# Stepwise edits to a nanobody against an XRE-family transcriptional regulator

The target was a transcriptional regulator with an XRE-family HTH domain from Phyllobacterium, possibly one domain of the full protein: MFAPYQLIRAARVALDLRQDELSERAGVSTRAVRQIENGYPVARSTMEQVQGALEEMGVTFVRGGKGYGPGMRLPTSIVARQKFNPC

The starting nanobody, numbered sequentially along its chain, was: QVQLVESGGGLVQAGGSLRLSCTASGRTDDIYSMAWFRQAPGKERDRVSAISWSSGVTWYHDSVKGRFTISRDNAKNTVYLQMNSLKPEDTAVYYCAAGDVSHPKTEEDADYWGQGTQVTVSS

Folding the sequences together gives this model.
Amino acid sequence: MFAPYQLIRAARVALDLRQDELSERAGVSTRAVRQIENGYPVARSTMEQVQGALEEMGVTFVRGGKGYGPGMRLPTSIVARQKFNPC
Amino acid sequence: QVQLVESGGGLVQAGGSLRLSCTASGRTDDIYSMAWFRQAPGKERDRVSAISWSSGVTWYHDSVKGRFTISRDNAKNTVYLQMNSLKPEDTAVYYCAAGDVSHPKTEEDADYWGQGTQVTVSS
Repeated sequence: MFAPYQLIRAARVALDLRQDELSERAGVSTRAVRQIENGYPVARSTMEQVQGALEEMGVTFVRGGKGYGPGMRLPTSIVARQKFNPC
Repeated sequence: QVQLVESGGGLVQAGGSLRLSCTASGRTDDIYSMAWFRQAPGKERDRVSAISWSSGVTWYHDSVKGRFTISRDNAKNTVYLQMNSLKPEDTAVYYCAAGDVSHPKTEEDADYWGQGTQVTVSS
């Protein structure tokens, strides 16, 4: 039902958010965000708020299936171009 | 597996209201979201509205914003679609869908489907 804590942390980092910025958006304490991201138990309502904030910012969480683990899709506003150093 | 059963469709005059219900049973722990899709004759199946099952975040097609409201009752494994200010353009078969993504945008994002309920809006 809820996304794995590893994907919650990854989504925050991918959106270029600090933990205190996510906690402000979600309406929870920064300690609660840290606890979630390290796999410690939190209240269900706290997890709802944090996951909901990420989803409102455009993250889609995907449950794992046959042959693949859980994943996520980032918002369409994220456009990454890989840069390479000249040799 | 998850089974979805819709109810609440029917015939209504333009400007009227209907409330659709969809109840999920079976392995409902696998559901990340539920959604309503609709398909008018000769058209593709389009997402009308969706709700994240765990967080309660909602999404709407622009053509229904302000008129339709999706809600959930997690204790009953049920999602509702309140449809107000109905227009003839809303005439379609409405499908309940559920799946393993938190924000389903297309029919490929849904794993489970109901059999559909007809909504007909007369002018």

All structures and binding outcomes described here were computed, and none was measured.

## S52V

The first edit, S52V in CDR2, was predicted to weaken binding relative to the starting design, which served as the template (the best design so far). The binder's S52 had formed a hydrogen bond with target E55, and no reliable complex was obtained with valine. Valine has no hydroxyl to offer a carboxylate, which may account for the loss.

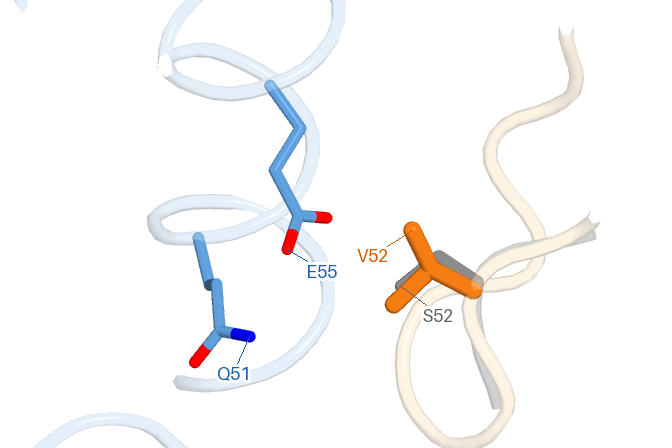
Binder edit S52V near target Q51 and E55, with the old side chain in gray, the new one in orange and target residues in blue. Dashes in these pictures mark polar contacts in a single prediction; the description keeps to bonds found in a majority of the models.

## S102D

S102D, in CDR3, ranked far worse. The binder's serine had hydrogen-bonded to target E55 and lain against target F61, bonding to its backbone both through the main chain and through a further hydrogen bond. The variant could not be placed with confidence. Aspartate would bring a negative charge close to E55, so repulsion was a plausible cause.

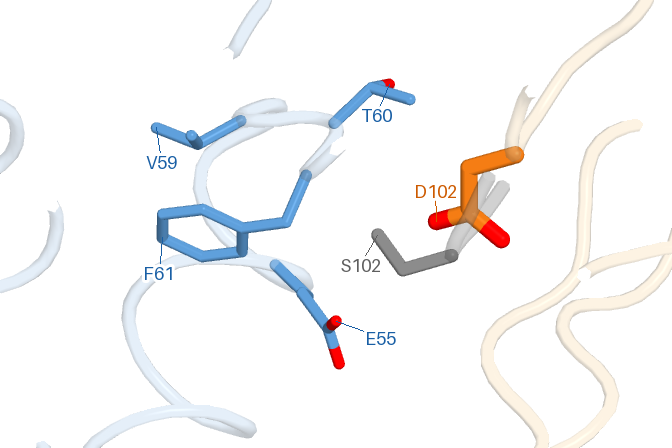
Binder edit S102D with target E55, V59, T60 and F61.

## V57R

Replacing a CDR2 valine with arginine, V57R, gave a predicted loss. V57 had rested against G52 and E56 on a target helix, and the variant's binding mode was uncertain. Although arginine might seem suited to the nearby glutamates, a compact nonpolar side chain probably fitted this surface better than a long, charged one.

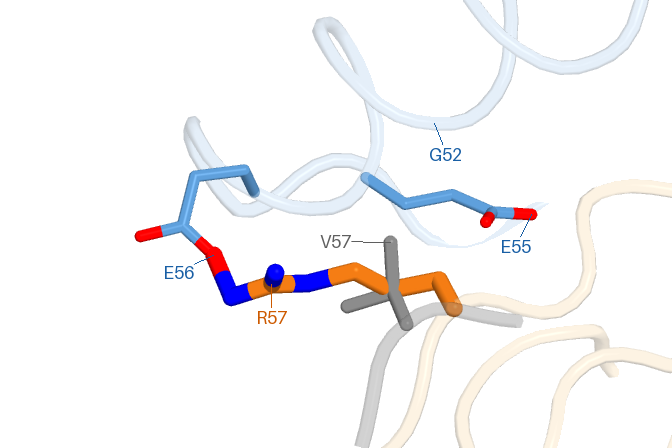
Binder edit V57R with target G52, E55 and E56.

## D109G

D109G was expected to reduce affinity sharply. This CDR3 aspartate had formed a salt bridge with R73 on a target strand, and without it no dependable pose emerged. The result suggested that the charge pair mattered, although glycine could also have loosened the loop.

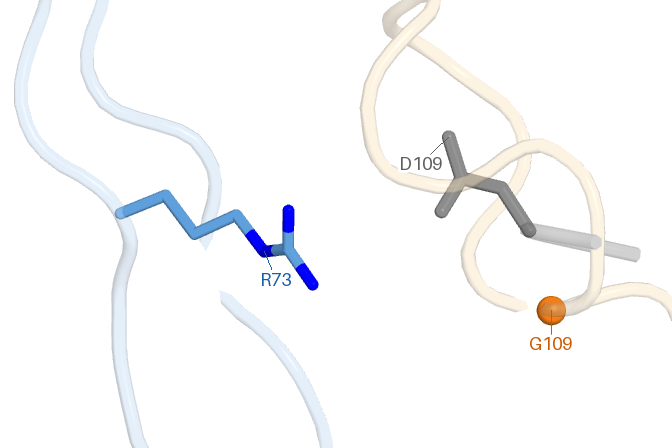
Binder edit D109G with target R73.

## S55L

A large predicted loss followed S55L in CDR2. Like S52, the binder's S55 had hydrogen-bonded to target E55. Leucine cannot make that bond and would place a bulky hydrocarbon beside a charged group, which may explain why the complex was no longer modelled reliably.

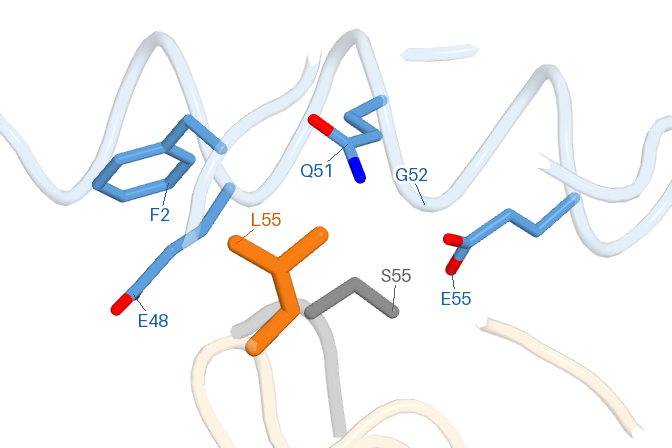
Binder edit S55L with target F2, E48, Q51, G52 and E55.

## W59I

W59I, also in CDR2, ranked worse than the template. The tryptophan had lain against target E55, whereas the isoleucine variant had no well-defined pose. The smaller, branched side chain may have been unable to cover the glutamate as the broad indole ring did.

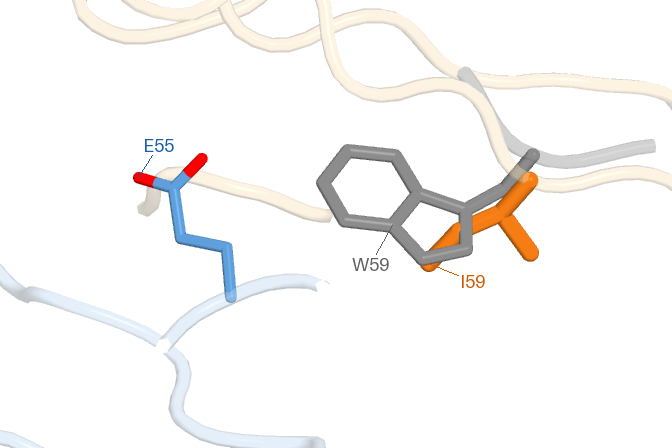
Binder edit W59I with target E55.

## S55P

S55P was predicted to be severely damaging. The hydrogen bond from this CDR2 serine to target E55 was no longer possible, and the variant's position on the target was unresolved. Proline also restricts the backbone, but the similar result with leucine pointed to the missing hydroxyl as a shared cause.

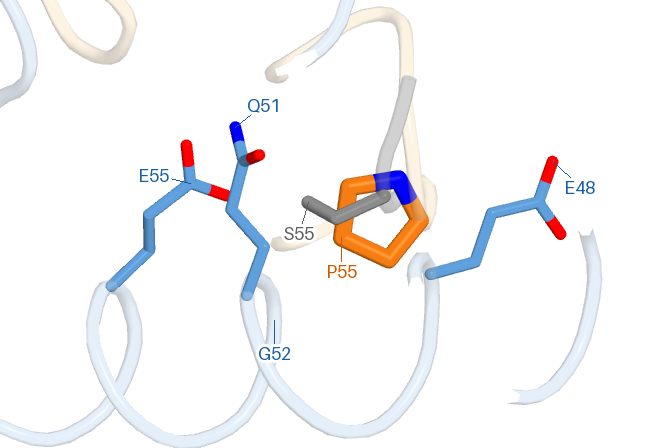
Binder edit S55P with target E48, Q51, G52 and E55.

## H103G

With H103G in CDR3, the design ranked much worse. The histidine had packed against T60 on a target strand, and the glycine variant yielded no trustworthy complex. Removing the side chain would give up that contact and might also make this stretch of the loop too flexible.

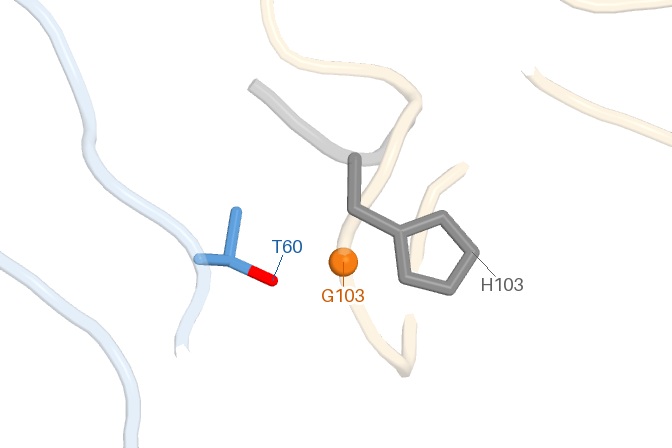
Binder edit H103G with target T60.

## S102T

S102T produced a large predicted gain and became the new template. Threonine kept the serine's packing against target F61 and its hydrogen bonds to that residue's backbone, but it rested against target E55 instead of hydrogen-bonding to it. Elsewhere, binder V57 came into contact with target E55, and binder V101 with target T60.

Unlike aspartate, threonine preserved a neutral hydroxyl. Its added methyl group probably improved the fit, and its branching may have favored the extended conformation needed to pair with the target strand.

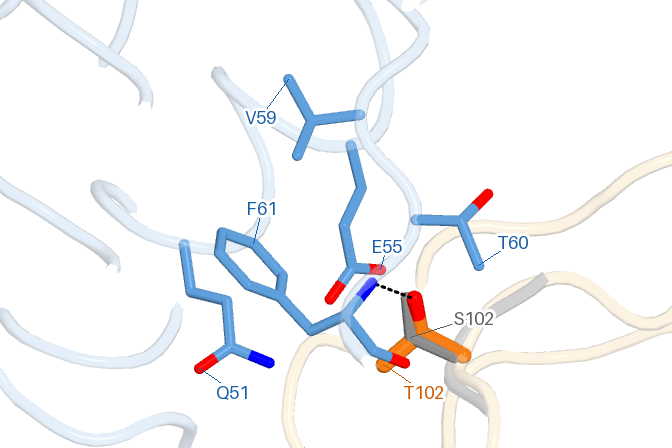
Binder edit S102T with target Q51, E55, V59, T60 and F61.

## Y32F

On the template carrying S102T, the CDR1 edit Y32F was predicted to weaken binding greatly. The tyrosine had nestled against target M1, F61, V62 and R63, and no confident placement was found with phenylalanine. Since the ring was retained, the hydroxyl appeared to matter. It formed no identified hydrogen bond with the target in this template, however, so the contacts did not explain the loss.

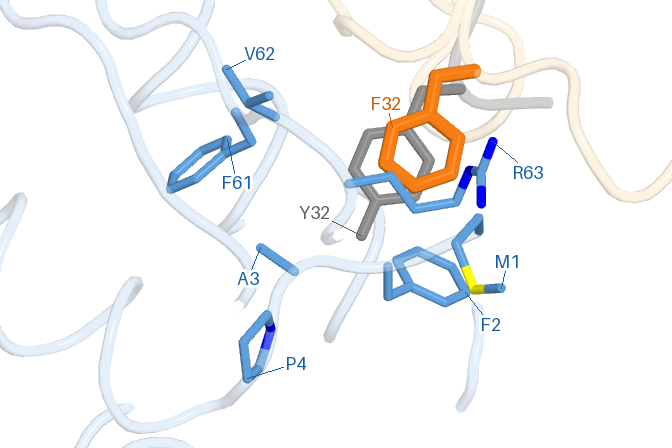
Binder edit Y32F with target M1, F2, A3, P4, F61, V62 and R63.

## Y32H

Y32H likewise ranked far worse. The binder tyrosine's packing against target M1 and F61 to R63 gave way to an uncertain pose. Histidine is aromatic and can form hydrogen bonds, but it is shorter, and perhaps could not reproduce tyrosine's combination of a broad ring and a distant polar tip.

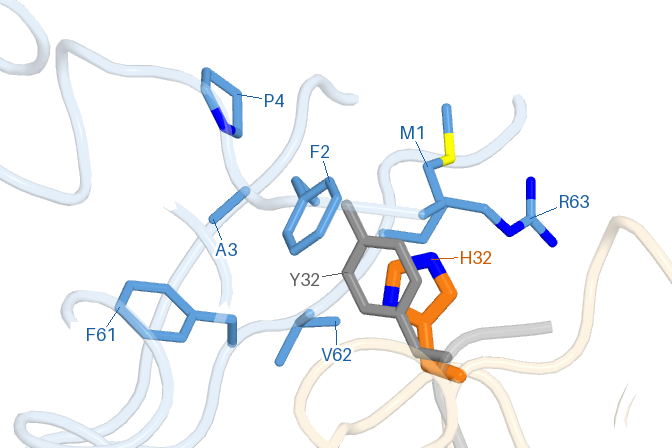
Binder edit Y32H with target M1, F2, A3, P4, F61, V62 and R63.

## H103R

The CDR3 edit H103R was expected to lower affinity substantially. Histidine had contacted target T60, while the arginine variant could not be positioned reliably. Taken with the glycine result, this suggested that the site favored a compact side chain of some bulk, which neither a long cation nor a bare backbone supplied.

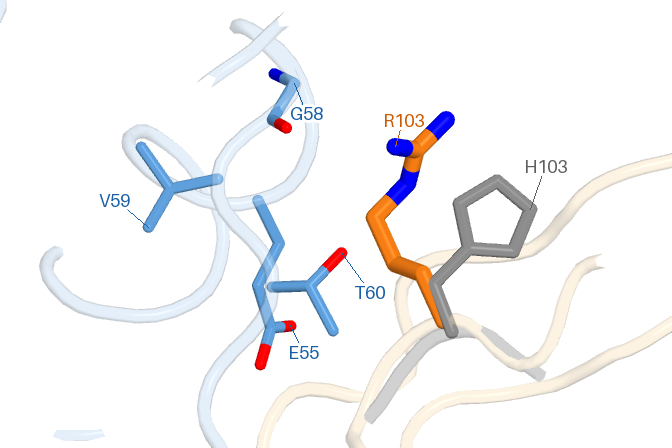
Binder edit H103R with target E55, G58, V59 and T60.

## Y32E

Y32E brought a large predicted loss. Glutamate might in principle have paired with target R63, but no credible complex was obtained. It lacked both the ring that had packed against target M1, F61, V62 and R63 and the phenolic hydroxyl, and its charge was probably ill suited to this partly nonpolar site.

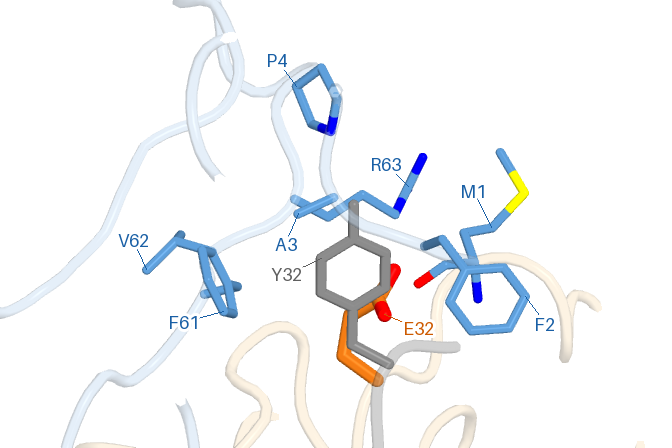
Binder edit Y32E with target M1, F2, A3, P4, F61, V62 and R63.

## D29Y

For D29Y in CDR1, the prediction was much weaker binding. Both the original aspartate and the tyrosine only grazed target M1, so the contacts offered no explanation. An effect on the loop's conformation or charge was possible but not established.

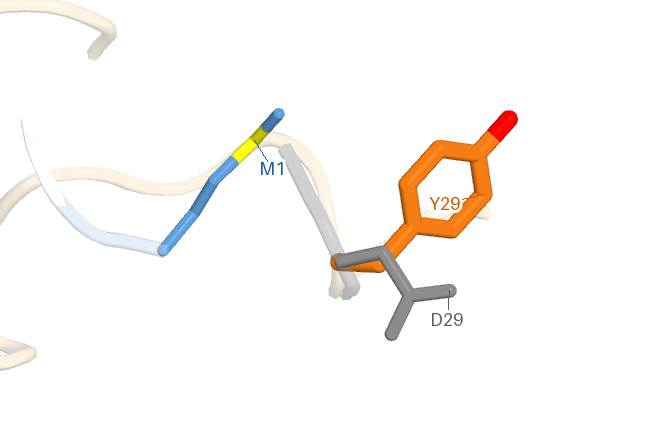
Binder edit D29Y with target M1.

## S54G

S54G, in CDR2, was predicted to strengthen binding greatly and was carried forward with S102T as the template. In the preceding template, the serine had hydrogen-bonded to the backbone of target M1 and packed against target F2. Glycine made only glancing contact with target M1, F2 and E48. Binder V57 lost its contact with target E55, while binder Y32 gained a hydrogen bond to the backbone of target F2.

The gain thus came despite less direct contact at the edited position. Glycine may have eased the CDR2 turn or made room for the target's N-terminus to settle against the binder's tyrosine.

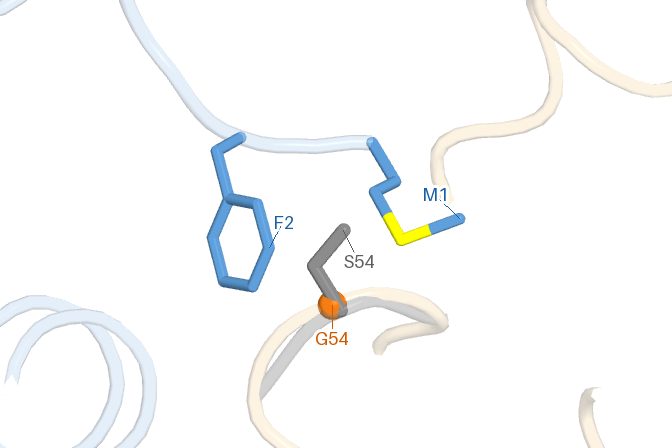
Binder edit S54G with target M1 and F2.

## Y32R

Made on the template with both retained edits, Y32R ranked far worse. The binder's tyrosine now combined its packing against target M1, F61, V62 and R63 with the bond to the F2 backbone, and the arginine variant had no secure pose. Repulsion from target R63 may have contributed, but the losses with every replacement suggested a specific need for tyrosine's shape and hydroxyl together.

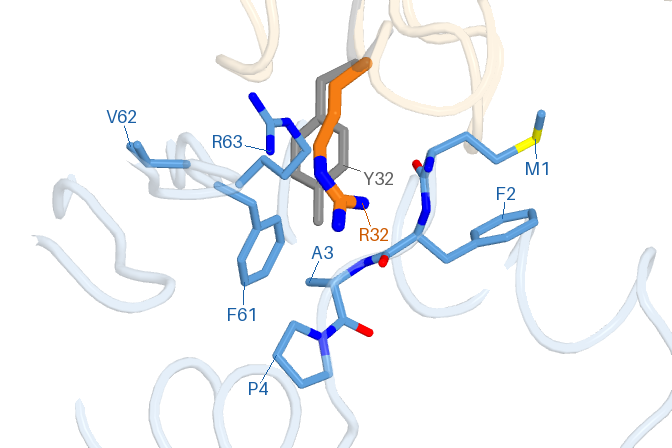
Binder edit Y32R, laid onto the earlier design's pose, with target M1, F2, A3, P4, F61, V62 and R63.

## S55G

S55G was predicted to be highly damaging. It removed the CDR2 hydroxyl that bonded to target E55 and left the binding mode in doubt. Because glycine adds no bulk, crowding alone could not account for the losses at this position. Leucine, proline and glycine all lacked the serine's hydrogen bond, which was the simplest common explanation.

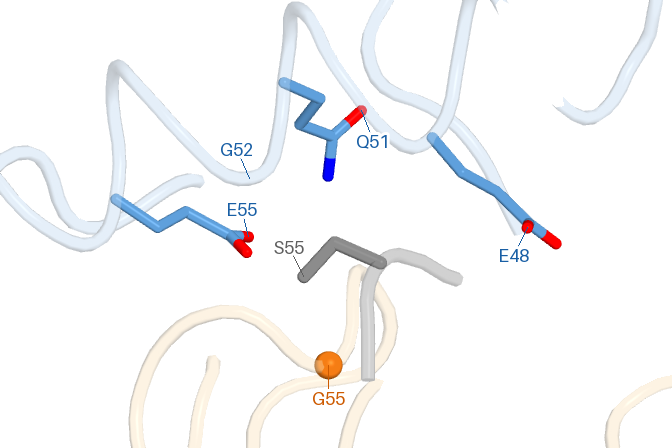
Binder edit S55G with target E48, Q51, G52 and E55.

## H103N

H103N in CDR3 ranked worse, and the template was kept. Asparagine preserved the packing against target T60, and binder W59 regained a contact with target E55 that the template lacked. These contacts did not explain the decline, although the amide may have fitted less closely than the histidine ring.

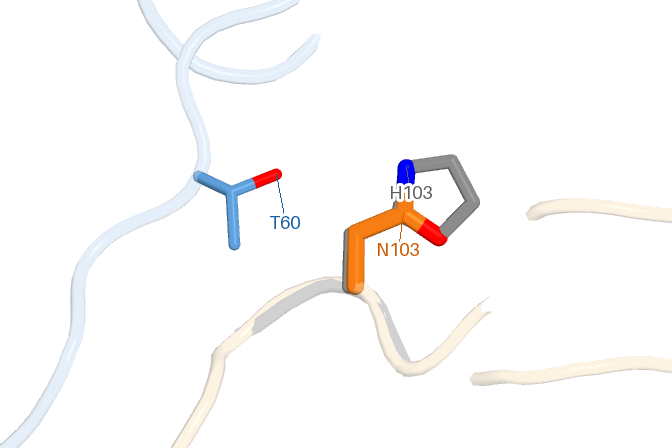
Binder edit H103N with target T60.

## The resulting design

The best design overall carried S54G and S102T. It ranked far better than the starting nanobody, and its interface was predicted with confidence.

Its sequence was: QVQLVESGGGLVQAGGSLRLSCTASGRTDDIYSMAWFRQAPGKERDRVSAISWGSGVTWYHDSVKGRFTISRDNAKNTVYLQMNSLKPEDTAVYYCAAGDVTHPKTEEDADYWGQGTQVTVSS

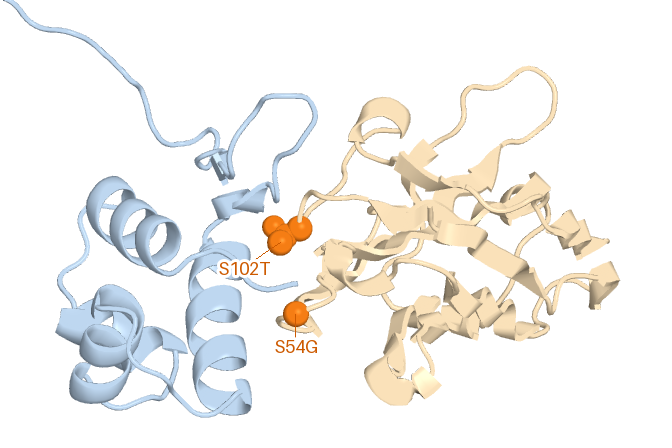
The whole final complex, with the target in pale blue, the binder in pale orange and the side chains that differ from the start as orange spheres.

## What the predictions favored against this target

The predictions favored a CDR3 that paired with the target segment from T60 to R63. Binder D100 and T102 made main-chain hydrogen bonds with target R63 and F61, respectively, while binder V101 packed against target T60 and V62. At binder position 102, threonine was preferred to serine, and an acidic side chain near target E55 was strongly disfavored. At position 103, histidine outperformed asparagine, arginine and glycine.

On the target helix, E55 called for small hydrogen-bond donors, supplied by binder S52 and S55, and every replacement that removed either hydroxyl gave a predicted loss. Compact valine was preferred to arginine at binder position 57, against target G52 and E56. Tryptophan was preferred to isoleucine at position 59, although it no longer packed against E55 in the final model.

The site between the target's N-terminus and F61 to R63 favored tyrosine at binder position 32, where even phenylalanine was predicted to be very damaging. Nearby, glycine was better than serine at binder position 54, and aspartate much better than tyrosine at position 29, despite little direct contact.

Charge pairing completed the modelled interface, with binder D109 bridging to target R73, binder D100 to target R63 and binder framework R72 to target E48. Binder D30 also lay against target R63, with a backbone hydrogen bond. Of these binder residues only D109 was edited, and the large predicted loss argued for keeping an acidic side chain opposite target R73.